# Mutating a nanobody against an acyl carrier protein

The target is an acyl carrier protein from Actinomycetota, or possibly one domain of it. Proteins of this family carry growing acyl chains between enzymes.

Target sequence: MRKKGELVSDHTYEDRLAIREALQQFGRLNRPVAQLSDDSDLFAVGFTSHATVNVMLAIEDALDIEFPDELLNRSTFASIDSLAGAVQLSRGQL

Starting binder, a 120-residue nanobody (VHH): EVQLVESGGGLVQPGGSLRLSCTTSTSLFRLAFMGWYRQAPGKQRELVASILITGWTDYADSMKGRFTISRDNARNTVFLEMNNLTTEDTAVYYCNAIRVIGRGRALDYWGQGTQVTVSS

Predicted complex (target, then binder):
């Protein structure tokens, strides 16, 4: 299989793993992250606005990315899915 | 380097109100998080209220309905309005700010604190 100057990788898996690890370590959720689906409402299980900063920092460190400050809003942190979208925006944009 | 200066503390009777101010040496748009913490003698420092750069606010459960965090971007100032104060609210109140500098790194700034004493 030939490489064409574009890396072939499963960012979806790597991104979601890093997100789940950050939530487990810093999210202060009221249940294990392993029990959550990617579309689970994180605020329904105890996620707070203060914890979102710590989770964001952990994701940035794990994935070597920089979140735009504008993504520090409630919709970004509502689920693992929305966090994964924010990660893609932070690394894959133009 | 960011400097934080708290003001507005003092002595107040139970049931009274105070407004704390925290003025920063930089634009509030450069600070991802601003928060108020308090520490009573012999107790751990605890988060009271926070406001994120996007305007998203949050409060510790015991402060909901009594305390309001807000900001004045033109004056680089964050406020904590405290109402219906009790002796349990006696503490040193600290302003805190976090500047995110990317790749999982952040700079953490603290003011020197302002004393709030609730006593009859």
């Amino acid at each position: 299989m030939r490489k064409k100057g574009e890396l072939v990788s499963d960012h979806t898996y790597e991104d979601r793993l890093a997100i789940r690890e950050a939530l487990q370590q810093f999210g202060r959720l009221n249940r294990p992250v392993a029990q959550l689906s990617d579309d689970s409402d994180l605020f329904a299980v105890g996620f707070t606005s203060h914890a979102t900063v710590n989770v964001m920092l952990a994701i940035e460190d794990a994935l070597d990315i920089e979140f735009p400050d504008e993504l520090l809003n409630r919709s970004t942190f509502a689920s693992i899915d929305s966090l994964a979208g924010a990660v893609q925006l932070s690394r894959g944009q133009l | 380097e960011v400097q934080l200066v708290e003001s507005g503390g003092g002595l107040v009777q139970p049931g009274g109100s105070l407004r704390l101010s925290c003025t920063t040496s930089t634009s509030l748009f450069r600070l991802a998080f601003m928060g108020w913490y308090r520490q009573a003698p012999g107790k751990q420092r605890e988060l009271v209220a926070s406001i994120l750069i996007t305007g998203w606010t949050d409060y510790a459960d015991s402060m909901k309905g009594r305390f309001t965090i807000s900001r004045d971007n033109a004056r680089n100032t964050v406020f904590l309005e405290m109402n219906n104060l009790t002796t349990e609210d006696t503490a040193v109140y600290y302003c805190n700010a976090i500047r995110v500098i990317g790749r999982g790194r952040a700079l953490d700034y603290w003011g020197q604190g302002t004393q709030v004493t609730v006593s009859s």

The site on the target runs along the helix bearing S49, H50, V53, M56, L57 and E60, through a loop containing D64 to F67, and on to the stretch from D69 to S75. Numbering is sequential along each chain, with no antibody scheme applied.

The structures are all predictions, and every binding outcome is inferred from them without any measurement. Each variant is built on the baseline, meaning the best design so far, and compared with it.

## CDR2 and the middle of CDR3

The first mutation is I53->L, in CDR2, where the isoleucine rests against the target's D69 and L72. The model says it weakens the interface. The variant can't be placed reliably, so there are no new contacts to read. Leucine is the same size but branches farther from the backbone, which suggests that shape matters here.

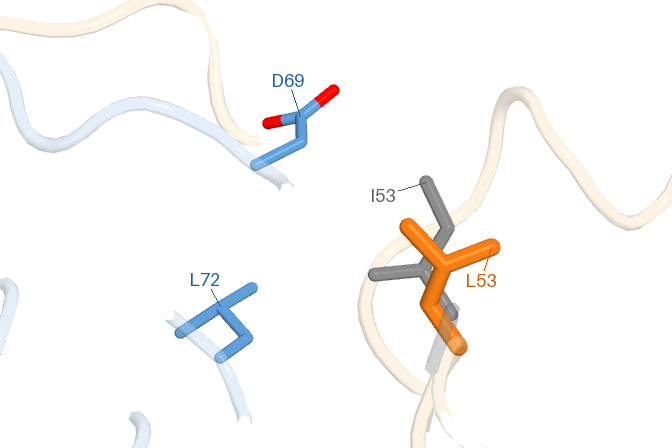
I53->L beside the target's D69 and L72, with the old side chain in gray, the new one in orange and target residues in blue. The close-ups each come from a single predicted structure, whose polar contacts are dashed; only those that persist from model to model count as bonds in the text.

Next, D58->T comes with R103->Y. In CDR2, D58 touches the target's S49 and hydrogen-bonds to its backbone. In CDR3, R103 forms a salt bridge with the target's D64 and a backbone-to-backbone hydrogen bond with I65. Carrying both, the nanobody is probably a much weaker binder than the baseline, and its pose is uncertain. Tyrosine can't replace the salt bridge and threonine lacks the carboxylate, so either could be responsible.

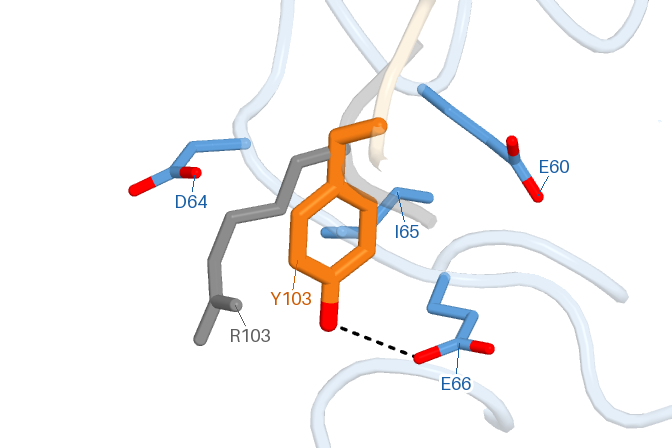
R103->Y near the target's E60, D64, I65 and E66.

D58->N changes that same contact with S49, together with R105->M at a CDR3 arginine that only grazes the target's L57. Predicted binding drops sharply, with no dependable placement. Asparagine keeps the shape of aspartate without its charge, which hints that an acid is useful at 58. Both variants that neutralize it also remove an arginine, though, so the case is open.

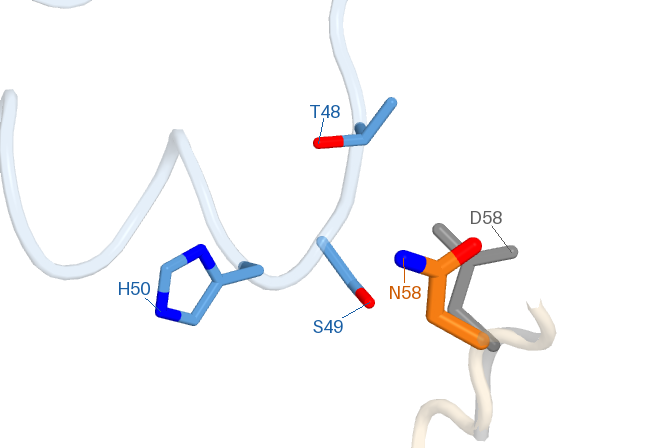
D58->N, overlaid on the baseline pose, near the target's T48, S49 and H50.

T57->S and G102->R alter two peripheral positions: T57 in CDR2 has no consistent target contact, and G102 in CDR3 just brushes the target's E60 and E66. The model says the pair weakens the interface, and it settles on no clear pose. Arginine looks well matched to those glutamates, but the loop may need glycine's flexibility. The serine's share is unknown.

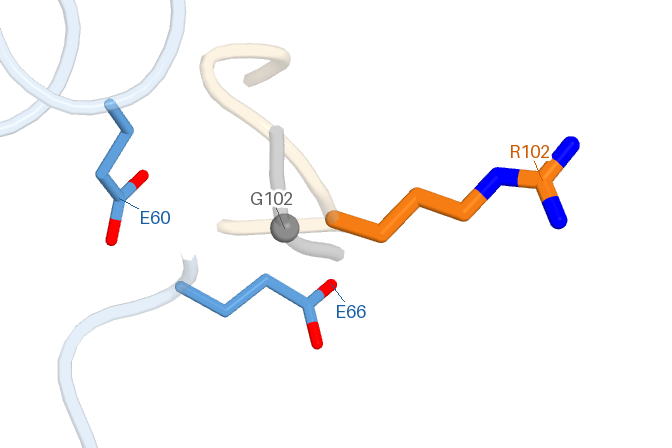
G102->R near the target's E60 and E66.

G102->R appears again with W56->F. That CDR2 tryptophan lies across the target's F43, S49, T52, N73 and R74. With these two, the nanobody is probably a far weaker binder, and its position on the target is unresolved. The loss is larger than in the previous variant, which casts suspicion on the phenylalanine without isolating it.

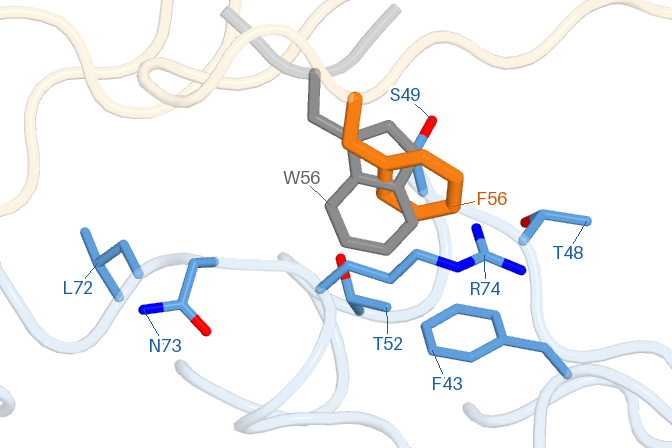
W56->F among the target's F43, S49, T52, N73 and R74.

D58->E and D108->E each lengthen an acid by one carbon. D58 has its hydrogen bond to the target's S49 backbone, while D108 in CDR3 makes no lasting contact. Binding rises sharply, per the model, and this becomes the baseline.

E58 still touches S49, though without the hydrogen bond, and E108 just reaches the target's H50. The binder's R103 also loses its backbone bond to I65. These contacts don't explain so large a gain. Longer reach with the charge preserved may help, but neither mutation can take the credit alone.

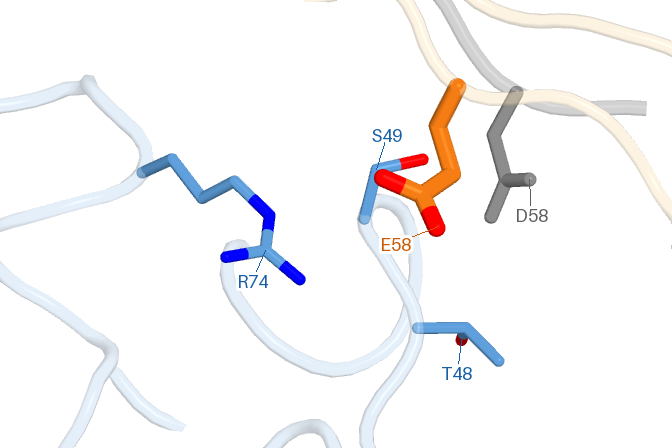
D58->E near the target's T48, S49 and R74.

## CDR3 against the helix

V100->W and A106->V enlarge two hydrophobic CDR3 residues. V100 sits against the target's M56 and L57, and A106 against L57. The model says this badly weakens the interface, leaving no trustworthy pose. My guess is crowding, since small side chains already reach the helix and either replacement could push the loop away.

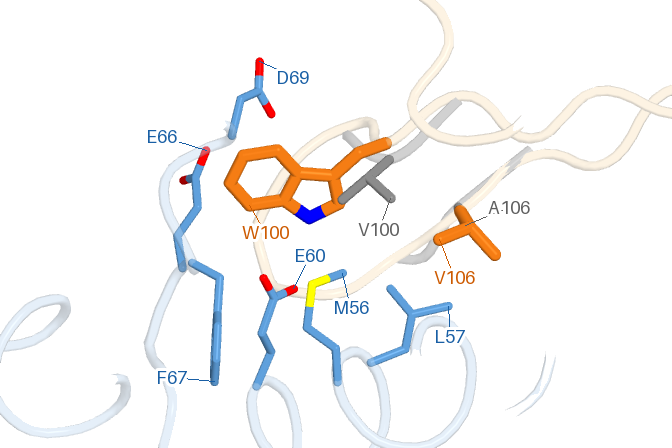
V100->W and A106->V, overlaid on the baseline pose, near the target's M56, L57 and E60.

G104->A adds one methyl group where the CDR3 backbone hydrogen-bonds to the target's E60. Carrying it, the nanobody is probably a much weaker binder, and it no longer docks convincingly. Glycine allows backbone angles and close approaches that alanine doesn't, and the bond to E60 may depend on one of them.

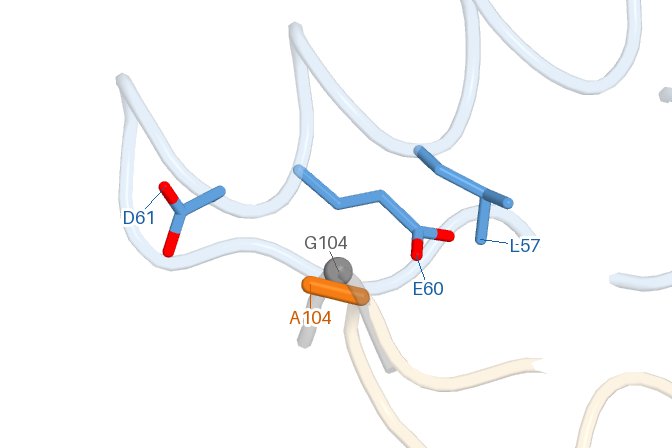
G104->A beside the target's L57, E60 and D61.

L52->V shortens a CDR2 residue touching the target's L72, while A106->T enlarges the one touching L57. Predicted binding falls steeply, with no reliable complex to inspect. Valine might leave a gap, or threonine might force a branched, polar group against leucine. This pair can't distinguish the two.

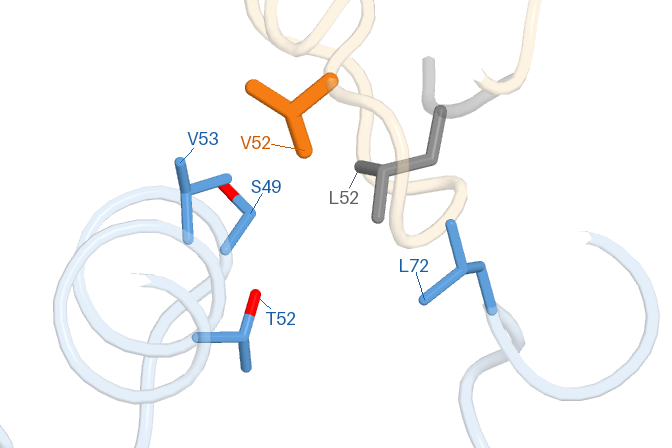
L52->V near the target's S49, T52, V53 and L72.

## CDR2 positions 52 and 56

Now W56->F is made alone, at the residue spanning the target's F43, S49, T52, N73 and R74. The model says it greatly weakens the interface and gives no firm pose. Being aromatic is evidently not enough here. Phenylalanine may lose tryptophan's fit while offering no polar interaction in return.

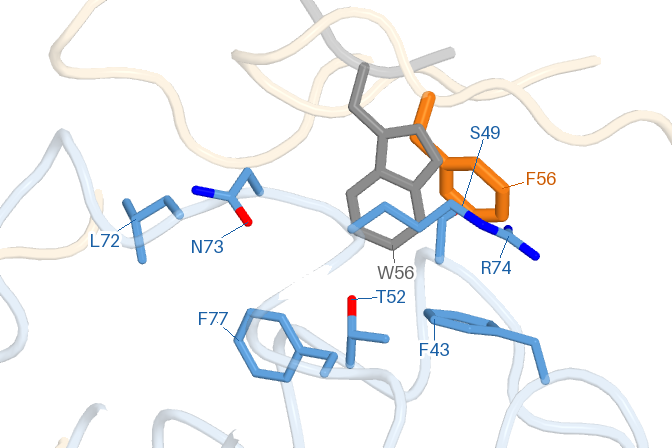
W56->F with the target's F43, S49, T52, N73, R74 and F77.

L52->V is also made alone, changing the contact with the target's L72. The result is probably a far weaker binder, again with an uncertain placement. Valine is shorter and branches next to the backbone, so it may underfill the space or distort CDR2. It could account for the earlier loss by itself, which leaves A106->T unjudged.

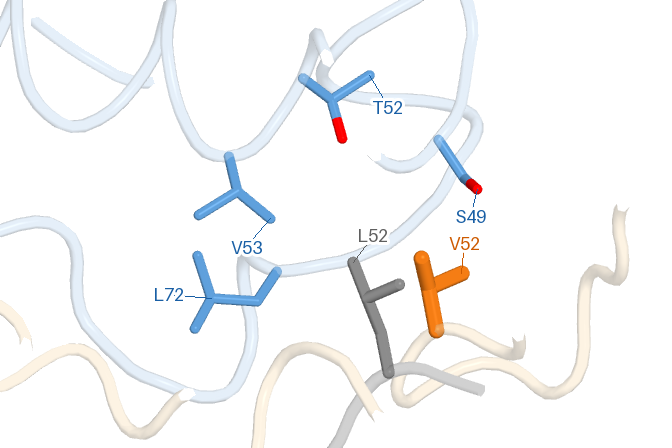
L52->V on its own, near the target's S49, T52, V53 and L72.

L52->N and W56->R make both positions polar, replacing the leucine against the target's L72 and the tryptophan that extends from F43 to R74. Binding drops heavily in the model, and no credible pose emerges. Asparagine gives up hydrophobic contact, and arginine would put a positive charge near the target's R74. Either is a plausible cause.

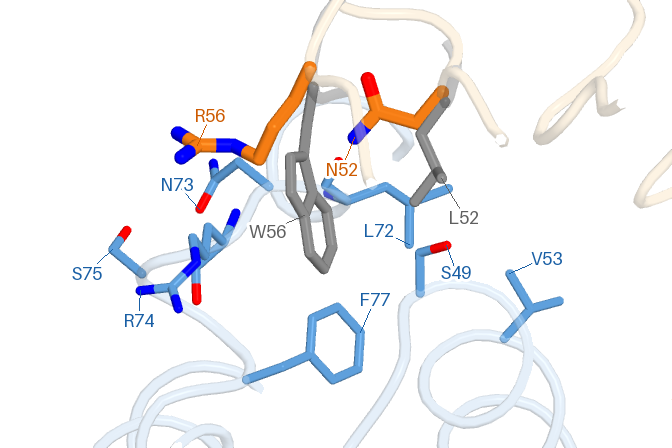
W56->R and L52->N, overlaid on the baseline pose, near the target's S49, L72, N73 and R74.

## Around the target's H50

F33->Y adds a hydroxyl to a CDR1 ring that leans on the target's H50 and V53. The model says this strengthens the interface, so it joins the baseline.

Y33 keeps both contacts and extends to the target's S49. Elsewhere, the binder's I98 settles against H50, while R103 loses a hydrogen bond to the D64 backbone. Tyrosine probably suits this partly polar patch because it preserves the ring and adds a polar tip, although no new hydrogen bond appears for it.

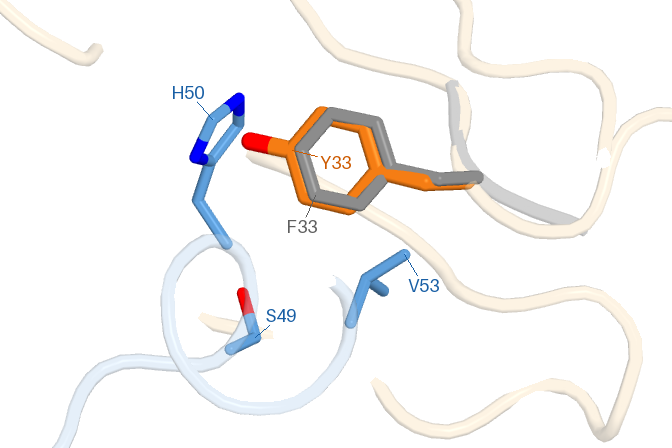
F33->Y against the target's S49, H50 and V53.

R105->K comes with the reversion E108->D, both in CDR3. R105 makes only glancing contact with the target's L57, and in the current baseline E108 hydrogen-bonds to H50. With this pair, the nanobody is probably a weaker binder.

K105 grazes L57 just as arginine does, but D108 loses the hydrogen bond and hardly reaches H50. The binder's V100 comes off M56, while R103 gains contact with E60, D64 and I65. The shortened acid is the likelier culprit, though the lysine isn't ruled out.

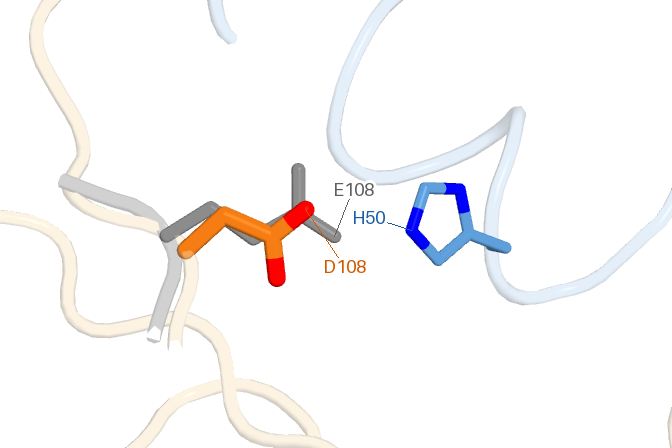
E108->D beside the target's H50.

R30->K changes a CDR1 residue that forms a salt bridge with the target's D69, and I98->K changes a CDR3 residue lying against H50 and V53. Predicted binding drops a long way.

K30 keeps only faint contact with D69, and K98 trades its packing for a hydrogen bond to the target's N54. The binder's L47, W56 and E58 pick up contacts, but Y33 and S50 lose the target's S49, and I53 loses L72. Giving up both a salt bridge and a hydrophobic contact seems to outweigh the gains.

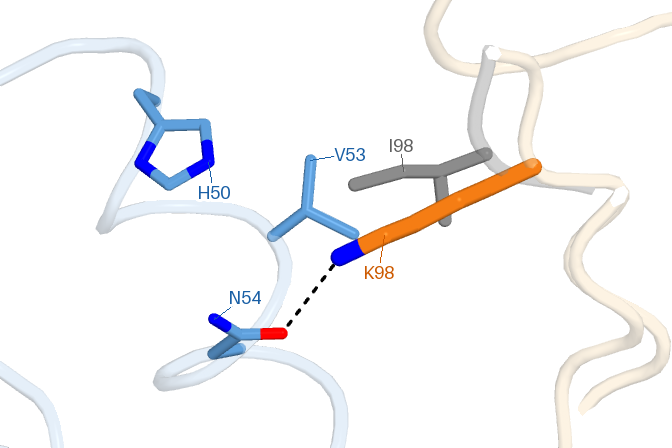
I98->K near the target's H50, V53 and N54.

## The target's R74 and the helix face

W56->D replaces the CDR2 tryptophan covering the target's F43, S49, T52, N73 and R74. With it, V100->I slightly enlarges the CDR3 residue against M56 and L57. The model says the pair strengthens the interface, and both carry forward.

D56 touches N73 and R74 and hydrogen-bonds to the R74 backbone, while I100 sits lightly against V53, M56 and L57. The binder's R30 gains a salt bridge to E66 and a hydrogen bond to the F67 backbone, and its A32 meets V53. In exchange, Y33 leaves V53, L52 leaves L72, and the binder's S50 loses its bond to S49.

So tryptophan isn't essential. Aspartate may supply a polar match near R74 that neither phenylalanine nor arginine can. The whole interface shifts, however, and the isoleucine may contribute too.

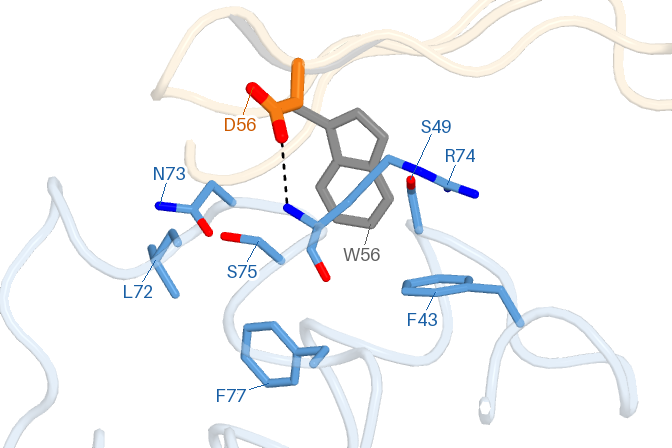
W56->D near the target's F43, S49, N73 and R74.

T57->A trims a CDR2 residue that now skims the target's R74, and I98->E puts an acid in place of the isoleucine against H50 and V53. The nanobody is probably a much weaker binder for it, with no well-defined pose. Both charged replacements at 98 accompany large losses, suggesting a need for a hydrophobic side chain, though neither is tested alone.

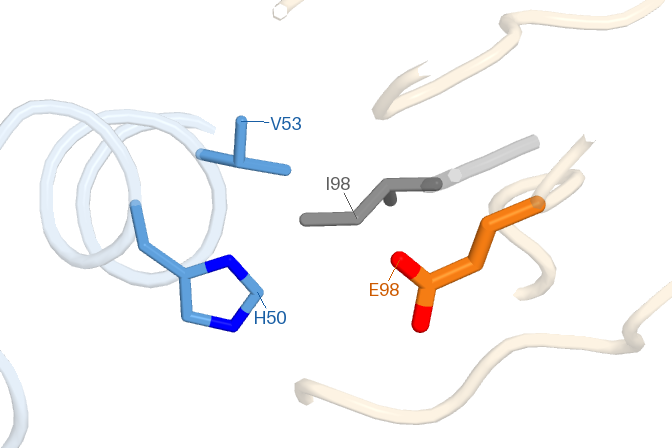
I98->E beside the target's H50 and V53.

## The whole interface

The best design carries F33->Y, W56->D, D58->E, V100->I and D108->E. It is predicted to bind far better than the start, and its modelled interface is confident.

Final sequence: EVQLVESGGGLVQPGGSLRLSCTTSTSLFRLAYMGWYRQAPGKQRELVASILITGDTEYADSMKGRFTISRDNARNTVFLEMNNLTTEDTAVYYCNAIRIIGRGRALEYWGQGTQVTVSS

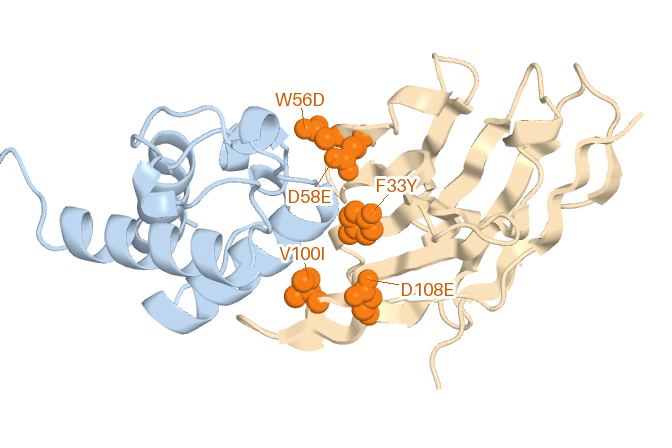
The final complex, with the target in pale blue, the binder in pale orange and the side chains changed from the start as orange spheres.

Against the target's helix, the predictions favor close hydrophobic contact without much bulk. The binder's A32 and I98 meet V53, A106 meets L57, and valine or isoleucine fits at 100. Around H50, they favor tyrosine at 33 and a glutamate at 108 long enough to hydrogen-bond.

In CDR2, they favor keeping L52, which now touches the target's S49 and N73, and I53 against D69 and L72. T54 holds a hydrogen bond to the L72 backbone but is never varied. Acids suit the R74 side: D56 bonds to its backbone, while E58 ends up forming a salt bridge with it and a hydrogen bond to the S49 backbone.

The target's acidic stretch is best met by the existing arginines, R30 for E66 and D69 and R103 for D64, with glycine at 104 presenting its backbone to E60.

The clearest things to avoid, each predicted to hurt on its own, are valine at 52, leucine at 53, phenylalanine at 56 and alanine at 104. Paired mutations also argue, less firmly, against a charge at 98, arginine at 56 or 102, a neutral residue at 58, and much added bulk at 100 and 106.